Biochemist: The target is the endolytic peptidoglycan transglycosylase RlpA from Pseudomonadota, possibly just one domain: MNLPSRATALLLVSASMVLASCGTDKVRDGPPRSGSGSVAELPADAVPRTEPRSRYGNGPVYEVFGKRYTVMNDGAGYRERGVASWYGKKFHGNLTAMREPYDMYAMTAAHKSLPLPSYVRVRNLSNDRSVIVRVNDRGPFVDNRIIDLSYSAALKLDMVRDGTSLVEVEVIESSSSPGDQPTRQTTAAPPRSSAQASTVRNQIFIQVGAFGSRDNADRRLALLRAGGIGTGFVFEDPSVAPVLYRVRVGPVNGVEHYDLLVAELEKLGIDDPYLVTQ

The starting design is a 94-residue minibinder: DEISEEELKEKEKKFLKKLSKKKEKLDEEENKELVELFRLRMKLNGFEDDEEYLELNRYAKSKLVAYLYFKEEDRGKVFKELNDLMEKYLKENK

The predicted pose of the binder on its target:
Amino acid sequence: MNLPSRATALLLVSASMVLASCGTDKVRDGPPRSGSGSVAELPADAVPRTEPRSRYGNGPVYEVFGKRYTVMNDGAGYRERGVASWYGKKFHGNLTAMREPYDMYAMTAAHKSLPLPSYVRVRNLSNDRSVIVRVNDRGPFVDNRIIDLSYSAALKLDMVRDGTSLVEVEVIESSSSPGDQPTRQTTAAPPRSSAQASTVRNQIFIQVGAFGSRDNADRRLALLRAGGIGTGFVFEDPSVAPVLYRVRVGPVNGVEHYDLLVAELEKLGIDDPYLVTQ
Amino acid sequence: DEISEEELKEKEKKFLKKLSKKKEKLDEEENKELVELFRLRMKLNGFEDDEEYLELNRYAKSKLVAYLYFKEEDRGKVFKELNDLMEKYLKENK
Repeated sequence: MNLPSRATALLLVSASMVLASCGTDKVRDGPPRSGSGSVAELPADAVPRTEPRSRYGNGPVYEVFGKRYTVMNDGAGYRERGVASWYGKKFHGNLTAMREPYDMYAMTAAHKSLPLPSYVRVRNLSNDRSVIVRVNDRGPFVDNRIIDLSYSAALKLDMVRDGTSLVEVEVIESSSSPGDQPTRQTTAAPPRSSAQASTVRNQIFIQVGAFGSRDNADRRLALLRAGGIGTGFVFEDPSVAPVLYRVRVGPVNGVEHYDLLVAELEKLGIDDPYLVTQ
Repeated sequence: DEISEEELKEKEKKFLKKLSKKKEKLDEEENKELVELFRLRMKLNGFEDDEEYLELNRYAKSKLVAYLYFKEEDRGKVFKELNDLMEKYLKENK
């Protein structure tokens, strides 16, 4: 416990190098199996189903160089926003934490704490493309990264060129029985058949407070400005009663900018940034 | 023989710092040190008999080292080699 911030700092520096390597991966490291570059030619999303908890990869706790991770007993209700990356192509064929071969053409992902296997929807916050993947691996083990996607999943989300993306990850609770085909539209999070070819572009912000009074929102905004963050503003949210004054920073221009802003917010004692779109 | 949490954290930090520069391969001494740090951590945490904990710890440590400290083209091979090395250690100490 006494070293998580220092180990985190070391990992952050090294993690930037790792993610930059993934971020430069075009479809050049080897030929794709088939028709890459077209969303219509990519594999269908994973089909959520009830599977037994894997014997492998589900120890209740594990530790990686001073950072401890707890594996969830149940993923129900999990929803998180953060940074996604994708596997380098040279991992193709290596066994995942479930002892399944990583297949870069399958719709799979790695997660630090969800039960294996789990099914999740991943939505790219910038373009609203979304996919369903089967979580069958552990990782990524770098700070500020919440999920590591297969090549095909990343391609469907239009994030391969950048190597990383800001996403929302949500567990899909499955009620499928082995004999039912298909039941995707009856779950709480209905599956989507594939990422859409979308031209939607959202502006992304970091919410750093929600206050019942404008004075408190203004104090938070002043803290940001005194700390050198000049892109803060107050958004008056009329959709709730009584009205909330939300303090936001942005727009966020990609993952690198997000990482810098989070680091600056941590220096100001703001440790729970929340990604929002407008 | 009984290492403290603080002493082990410092040894782990020094090992990672030694590897923070780009590496093409761990040499024999570095492999031995990685295995010894793994042994010490498993003992300190009291999970020597929990095969799922041992396996997941070995997997995750190997994956992190391969990702952080090796060229992309070598990472899959290095990951497998490190994972196998620590698995062999677990068998020899059961």

Where do they meet?

Structural biologist: The binder, chiefly through helix 3, covers the target's Val61–Phe65 stretch and nearby Asp137, Arg138 and Phe141. Helix 4 reaches the target's Phe91 and Asn94. All structures and outcomes here are computed, not measured.

Biochemist: We compare each mutation with the reference, the best design so far. In helix 3, the binder's Asn57 rests against the target's Tyr62. Would you expect Asn57Arg to improve, impair or maintain binding?

Structural biologist: Likely impair it, severely. No reliable binding arrangement emerges, perhaps because arginine is too long for this spot.

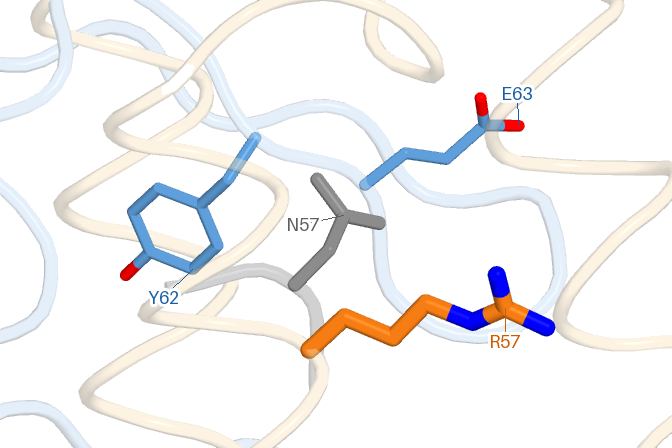
Asn57Arg overlaid on the reference pose near Tyr62 and Glu63, with the old side chain gray, the new one orange and target residues blue. Dashes in these pictures mark polar contacts in a single prediction; the text counts only contacts that most of the models share.

Biochemist: Does Asn57Ser, at that same contact with Tyr62, improve binding?

Structural biologist: Yes, in the prediction, and it becomes the reference. Ser57 hydrogen-bonds to the backbone of the target's Glu63, while the binder's Lys61 gains a salt bridge to that glutamate and Asn45 loses its hydrogen bond there. A small hydroxyl side chain probably fits closer to the strand.

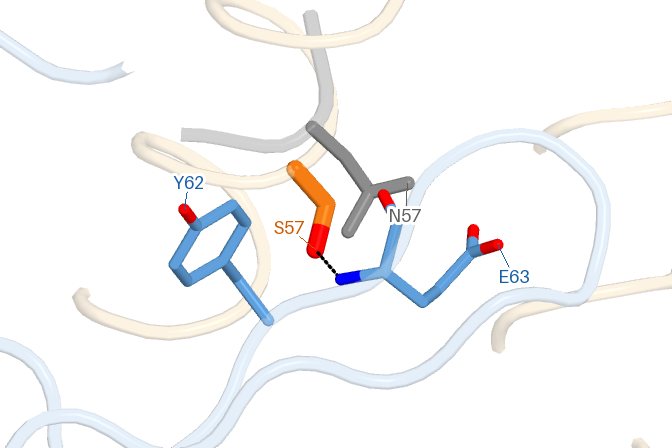
Asn57Ser beside the target's Tyr62 and Glu63.

Biochemist: The binder's Gly76, in helix 4, makes a backbone hydrogen bond to the target's Asn94. What's the outcome of Gly76Ser?

Structural biologist: A large predicted reduction, with no dependable pose. Such a close approach may leave no room for a side chain.

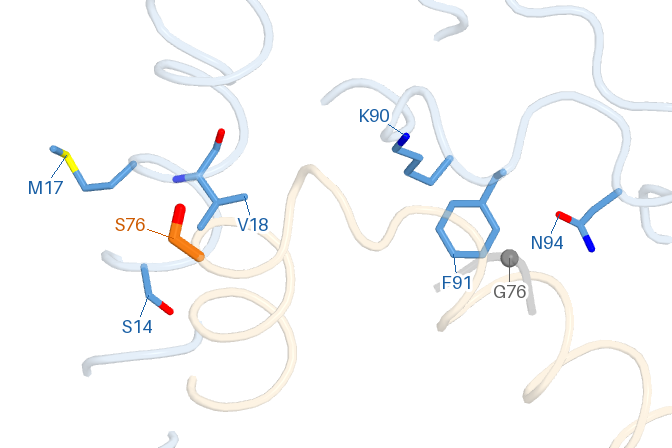
Gly76Ser overlaid on the reference pose near the target's Lys90, Phe91 and Asn94.

Biochemist: The binder's Leu34, in helix 2, touches the target's Phe65. What's your estimate for Leu34Phe?

Structural biologist: It likely impairs binding badly. The complex becomes uncertain, and the larger ring may crowd the packing around Phe65.

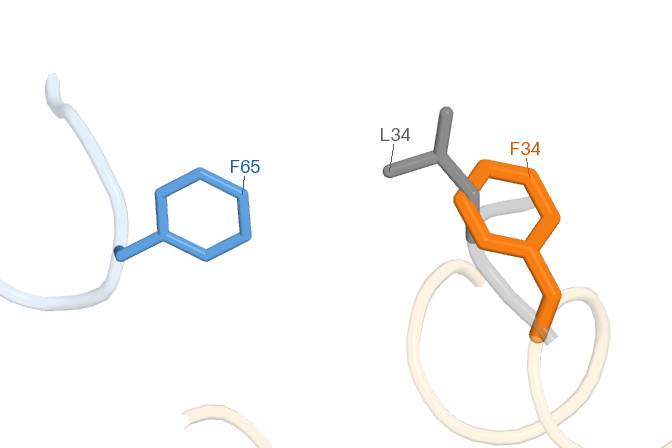
Leu34Phe overlaid on the reference pose beside the target's Phe65.

Biochemist: Our Ser57 bonds to the target's Glu63 backbone. Does Ser57Asp help?

Structural biologist: No, predicted binding is far worse. Aspartate keeps that bond, but the binder shifts and its Lys61 loses the salt bridge. Negative charge beside Glu63 is a plausible cause. Serine, the smallest residue tried here, stays.

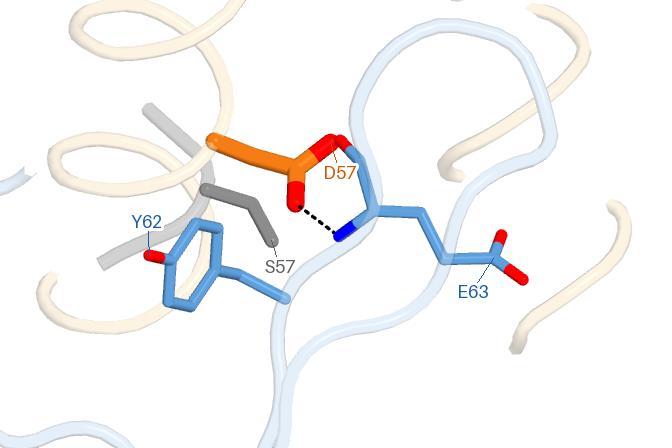
Ser57Asp beside the target's Tyr62 and Glu63.

Biochemist: In helix 1, the binder's Glu12 lies against the target's Phe65, near the like-charged Glu63. What comes of Glu12Asp?

Structural biologist: A steep drop in predicted binding, without a trustworthy pose. The charge is unchanged, so the shorter chain may fail to reach Phe65.

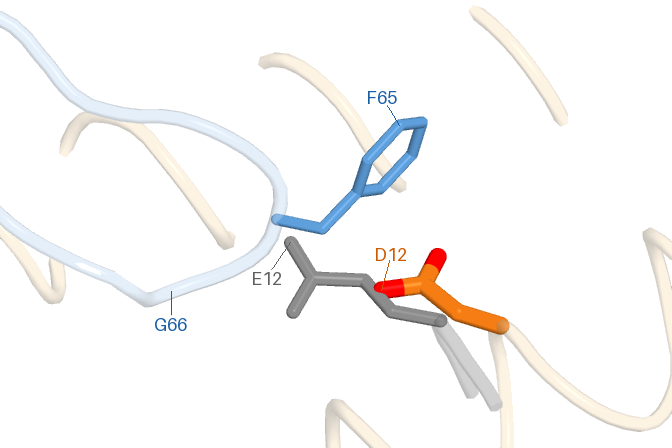
Glu12Asp overlaid on the reference pose near the target's Phe65 and Gly66.

Biochemist: The binder's Ala60, in helix 3, nestles against the target's Tyr62 and Phe141. Is Ala60Ser better, worse or the same?

Structural biologist: Likely much worse, with no convincing complex. Burying a hydroxyl between aromatic rings probably costs hydration without supplying a hydrogen-bond partner.

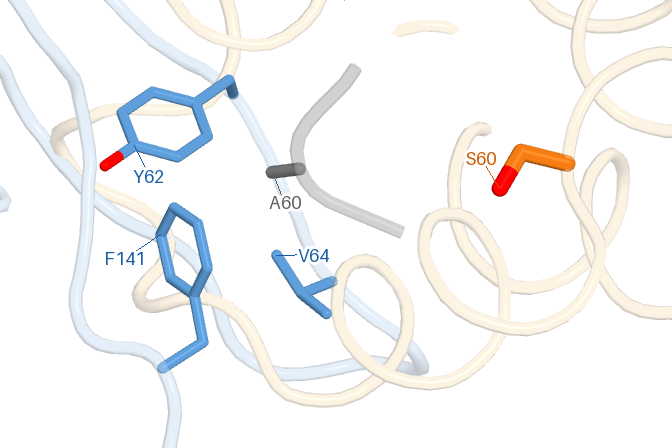
Ala60Ser overlaid on the reference pose among the target's Tyr62, Val64 and Phe141.

Biochemist: Next door, our Lys61 pairs with the target's Glu63 and touches Val64 and Phe65. Does Lys61Gln improve binding?

Structural biologist: No, it's predicted to be roughly neutral, so the reference stands. Glutamine keeps only the Phe65 contact, but the binder's Asn45 and Tyr53 gain hydrogen bonds to Glu63. The salt bridge seems replaceable.

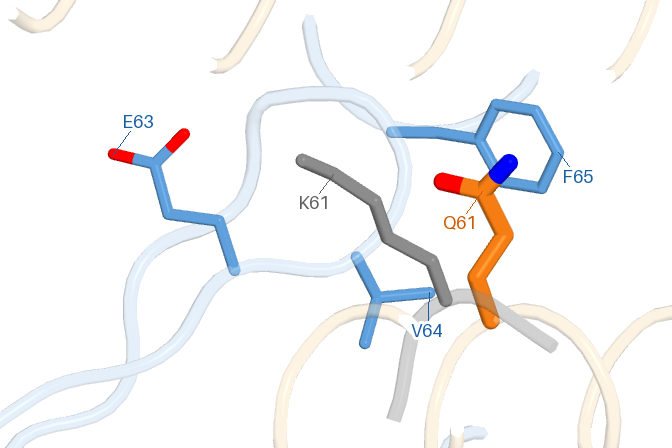
Lys61Gln beside the target's Glu63, Val64 and Phe65.

Biochemist: The binder's Leu16, in helix 1, also leans on the target's Phe65. What does Leu16His do?

Structural biologist: It reduces predicted binding. Histidine still meets Phe65, but the binder's Lys61 loses its hold on Glu63 and Val64. A polar ring probably suits this greasy patch less than leucine does.

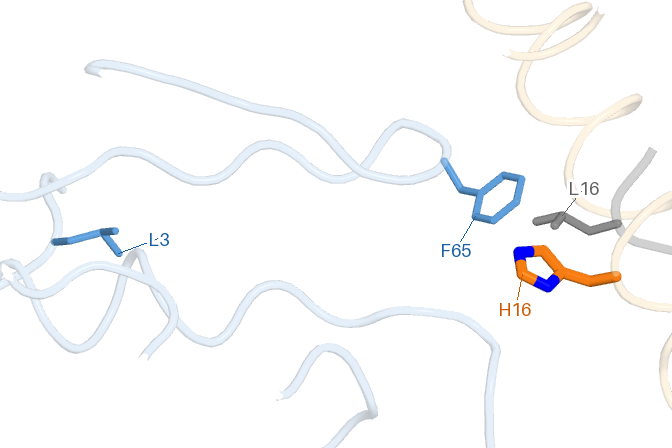
Leu16His with the target's Leu3 and Phe65.

Biochemist: In helix 3, our Lys63 forms a salt bridge with the target's Asp137 and hydrogen-bonds to Tyr87 and the Arg138 backbone. How should Lys63Leu fare?

Structural biologist: It likely impairs binding greatly, leaving the placement unresolved. Leucine can make none of those bonds and presumably strands the polar partners.

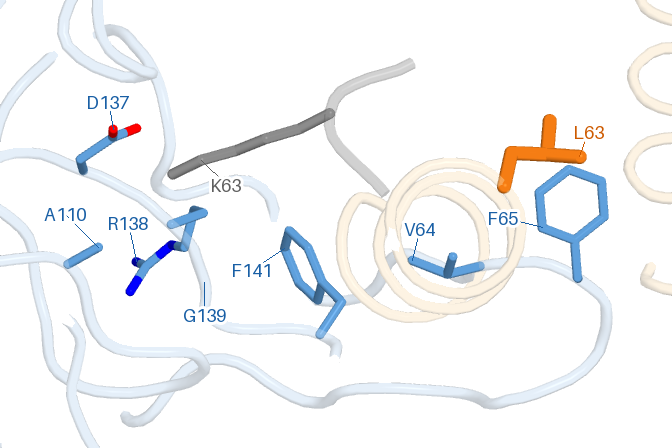
Lys63Leu overlaid on the reference pose near the target's Asp137, Arg138 and Phe141.

Biochemist: The binder's Phe79, in helix 4, sits against the target's Phe91 and Asn94. Is Phe79Lys an improvement?

Structural biologist: No, modelled binding is much worse, and no firm pose appears. A flexible, charged chain is probably a poor substitute for ring-to-ring packing.

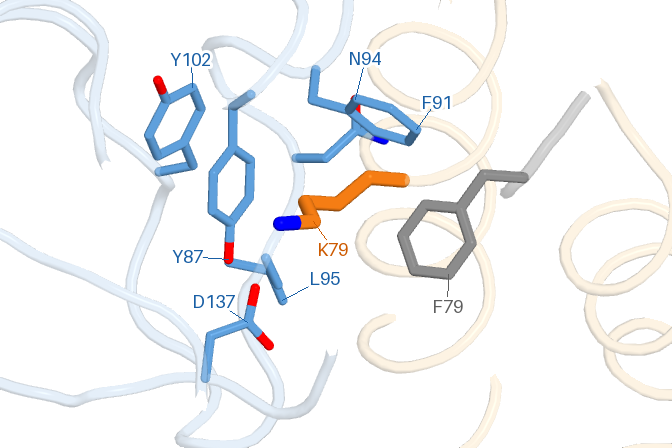
Phe79Lys overlaid on the reference pose near the target's Tyr87, Phe91 and Asn94.

Biochemist: Back to our Glu12, by the target's Phe65 and Glu63. What's the outcome of Glu12Tyr?

Structural biologist: A large predicted loss, with no credible pose, despite removing the like charge. Since shorter and bulkier residues both fare poorly, glutamate's shape may matter, though the contacts don't settle it.

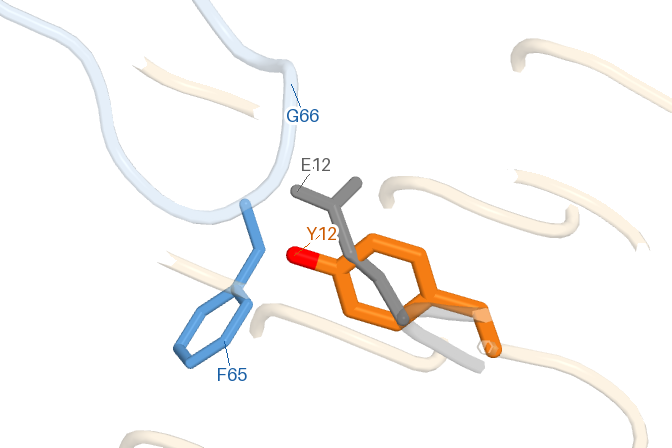
Glu12Tyr overlaid on the reference pose near the target's Phe65 and Gly66.

Biochemist: The binder's Glu73, in helix 4, touches the target's Lys90. What do you expect from Glu73Asn?

Structural biologist: It likely weakens binding sharply, and the binder's position becomes unclear. Lost attraction to Lys90 might contribute, but that modest contact hardly explains so large an effect.

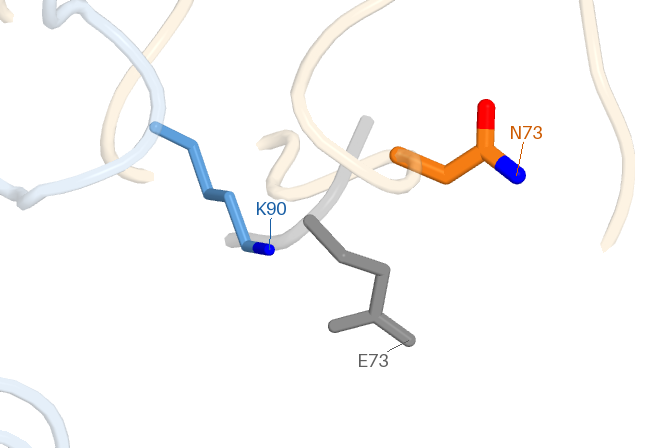
Glu73Asn overlaid on the reference pose beside the target's Lys90.

Biochemist: Our Lys61 still has its salt bridge to the target's Glu63 and its contacts with Val64 and Phe65. Does Lys61Trp improve binding?

Structural biologist: Yes, as modelled, making it the new reference. Trp61 lies across all three residues and hydrogen-bonds to Glu63's side chain and backbone. The binder's Lys63 gains contact with Phe141, while Glu73 leaves Lys90. Broad packing combined with hydrogen bonding probably offers more than lysine or glutamine can.

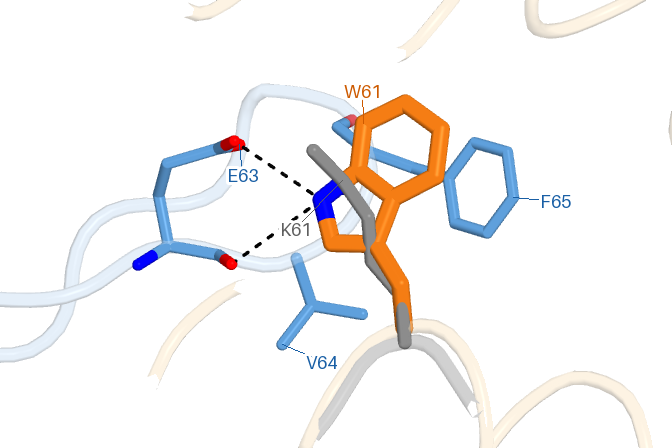
Lys61Trp beside the target's Glu63, Val64 and Phe65.

Biochemist: With Trp61 present, our Leu34 only grazes the target's Phe65. What does Leu34Phe do in this round?

Structural biologist: There's no meaningful predicted shift, so leucine stays. Phenylalanine also just brushes Phe65. Elsewhere, the binder's Tyr67 gains contact with Phe91 and Trp61 loses its packing against Glu63. The mutation was damaging alongside Lys61, so Trp61 may anchor the complex well enough to tolerate it.

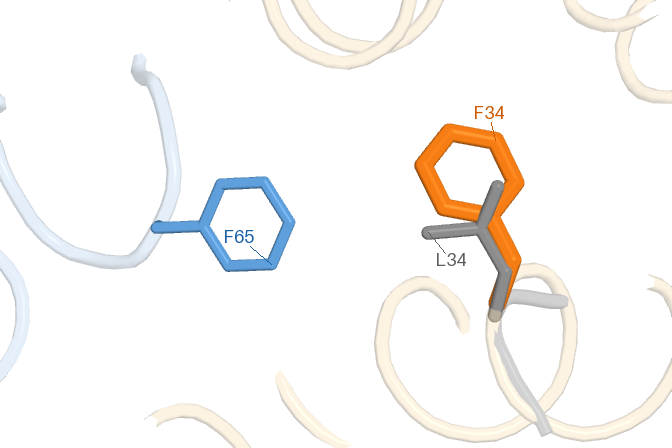
Leu34Phe beside the target's Phe65, with the old binder overlaid on the new pose.

Biochemist: Which design is best overall?

Structural biologist: The one carrying Asn57Ser and Lys61Trp, with a confidently modelled interface and far better predicted binding than the start: DEISEEELKEKEKKFLKKLSKKKEKLDEEENKELVELFRLRMKLNGFEDDEEYLELSRYAWSKLVAYLYFKEEDRGKVFKELNDLMEKYLKENK

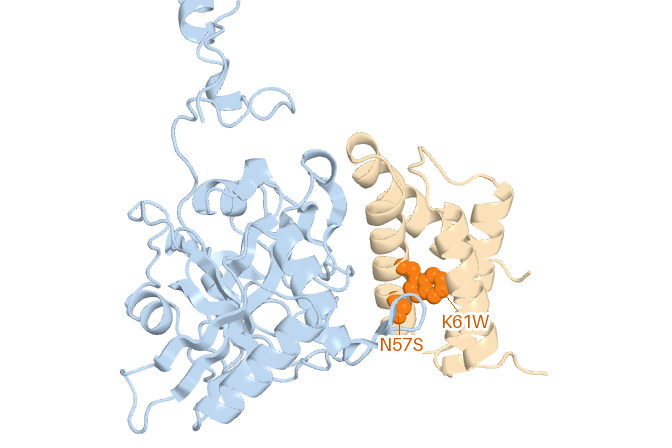
The final complex, with the target pale blue, the binder pale orange and side chains that differ from the start as orange spheres.

Biochemist: So what does this target want from a binder?

Structural biologist: The predictions favor a close fit along helix 3: small, neutral Ser57 against the target's Glu63 backbone, Ala60 between Tyr62 and Phe141, broad Trp61 over Glu63 to Phe65, and Lys63 paired with Asp137. The binder's Tyr59 also bonds to Asp137, though it was never varied.

At the flanks, they favor the binder's Leu16 and Glu12 against the target's Phe65, Gly76 beside Asn94, aromatic Phe79 on Phe91, and, for less clear reasons, Glu73. They argue against long or acidic side chains at binder position 57, added bulk at 76, removing the amine at 63, and polar replacements at 16, 60 or 79.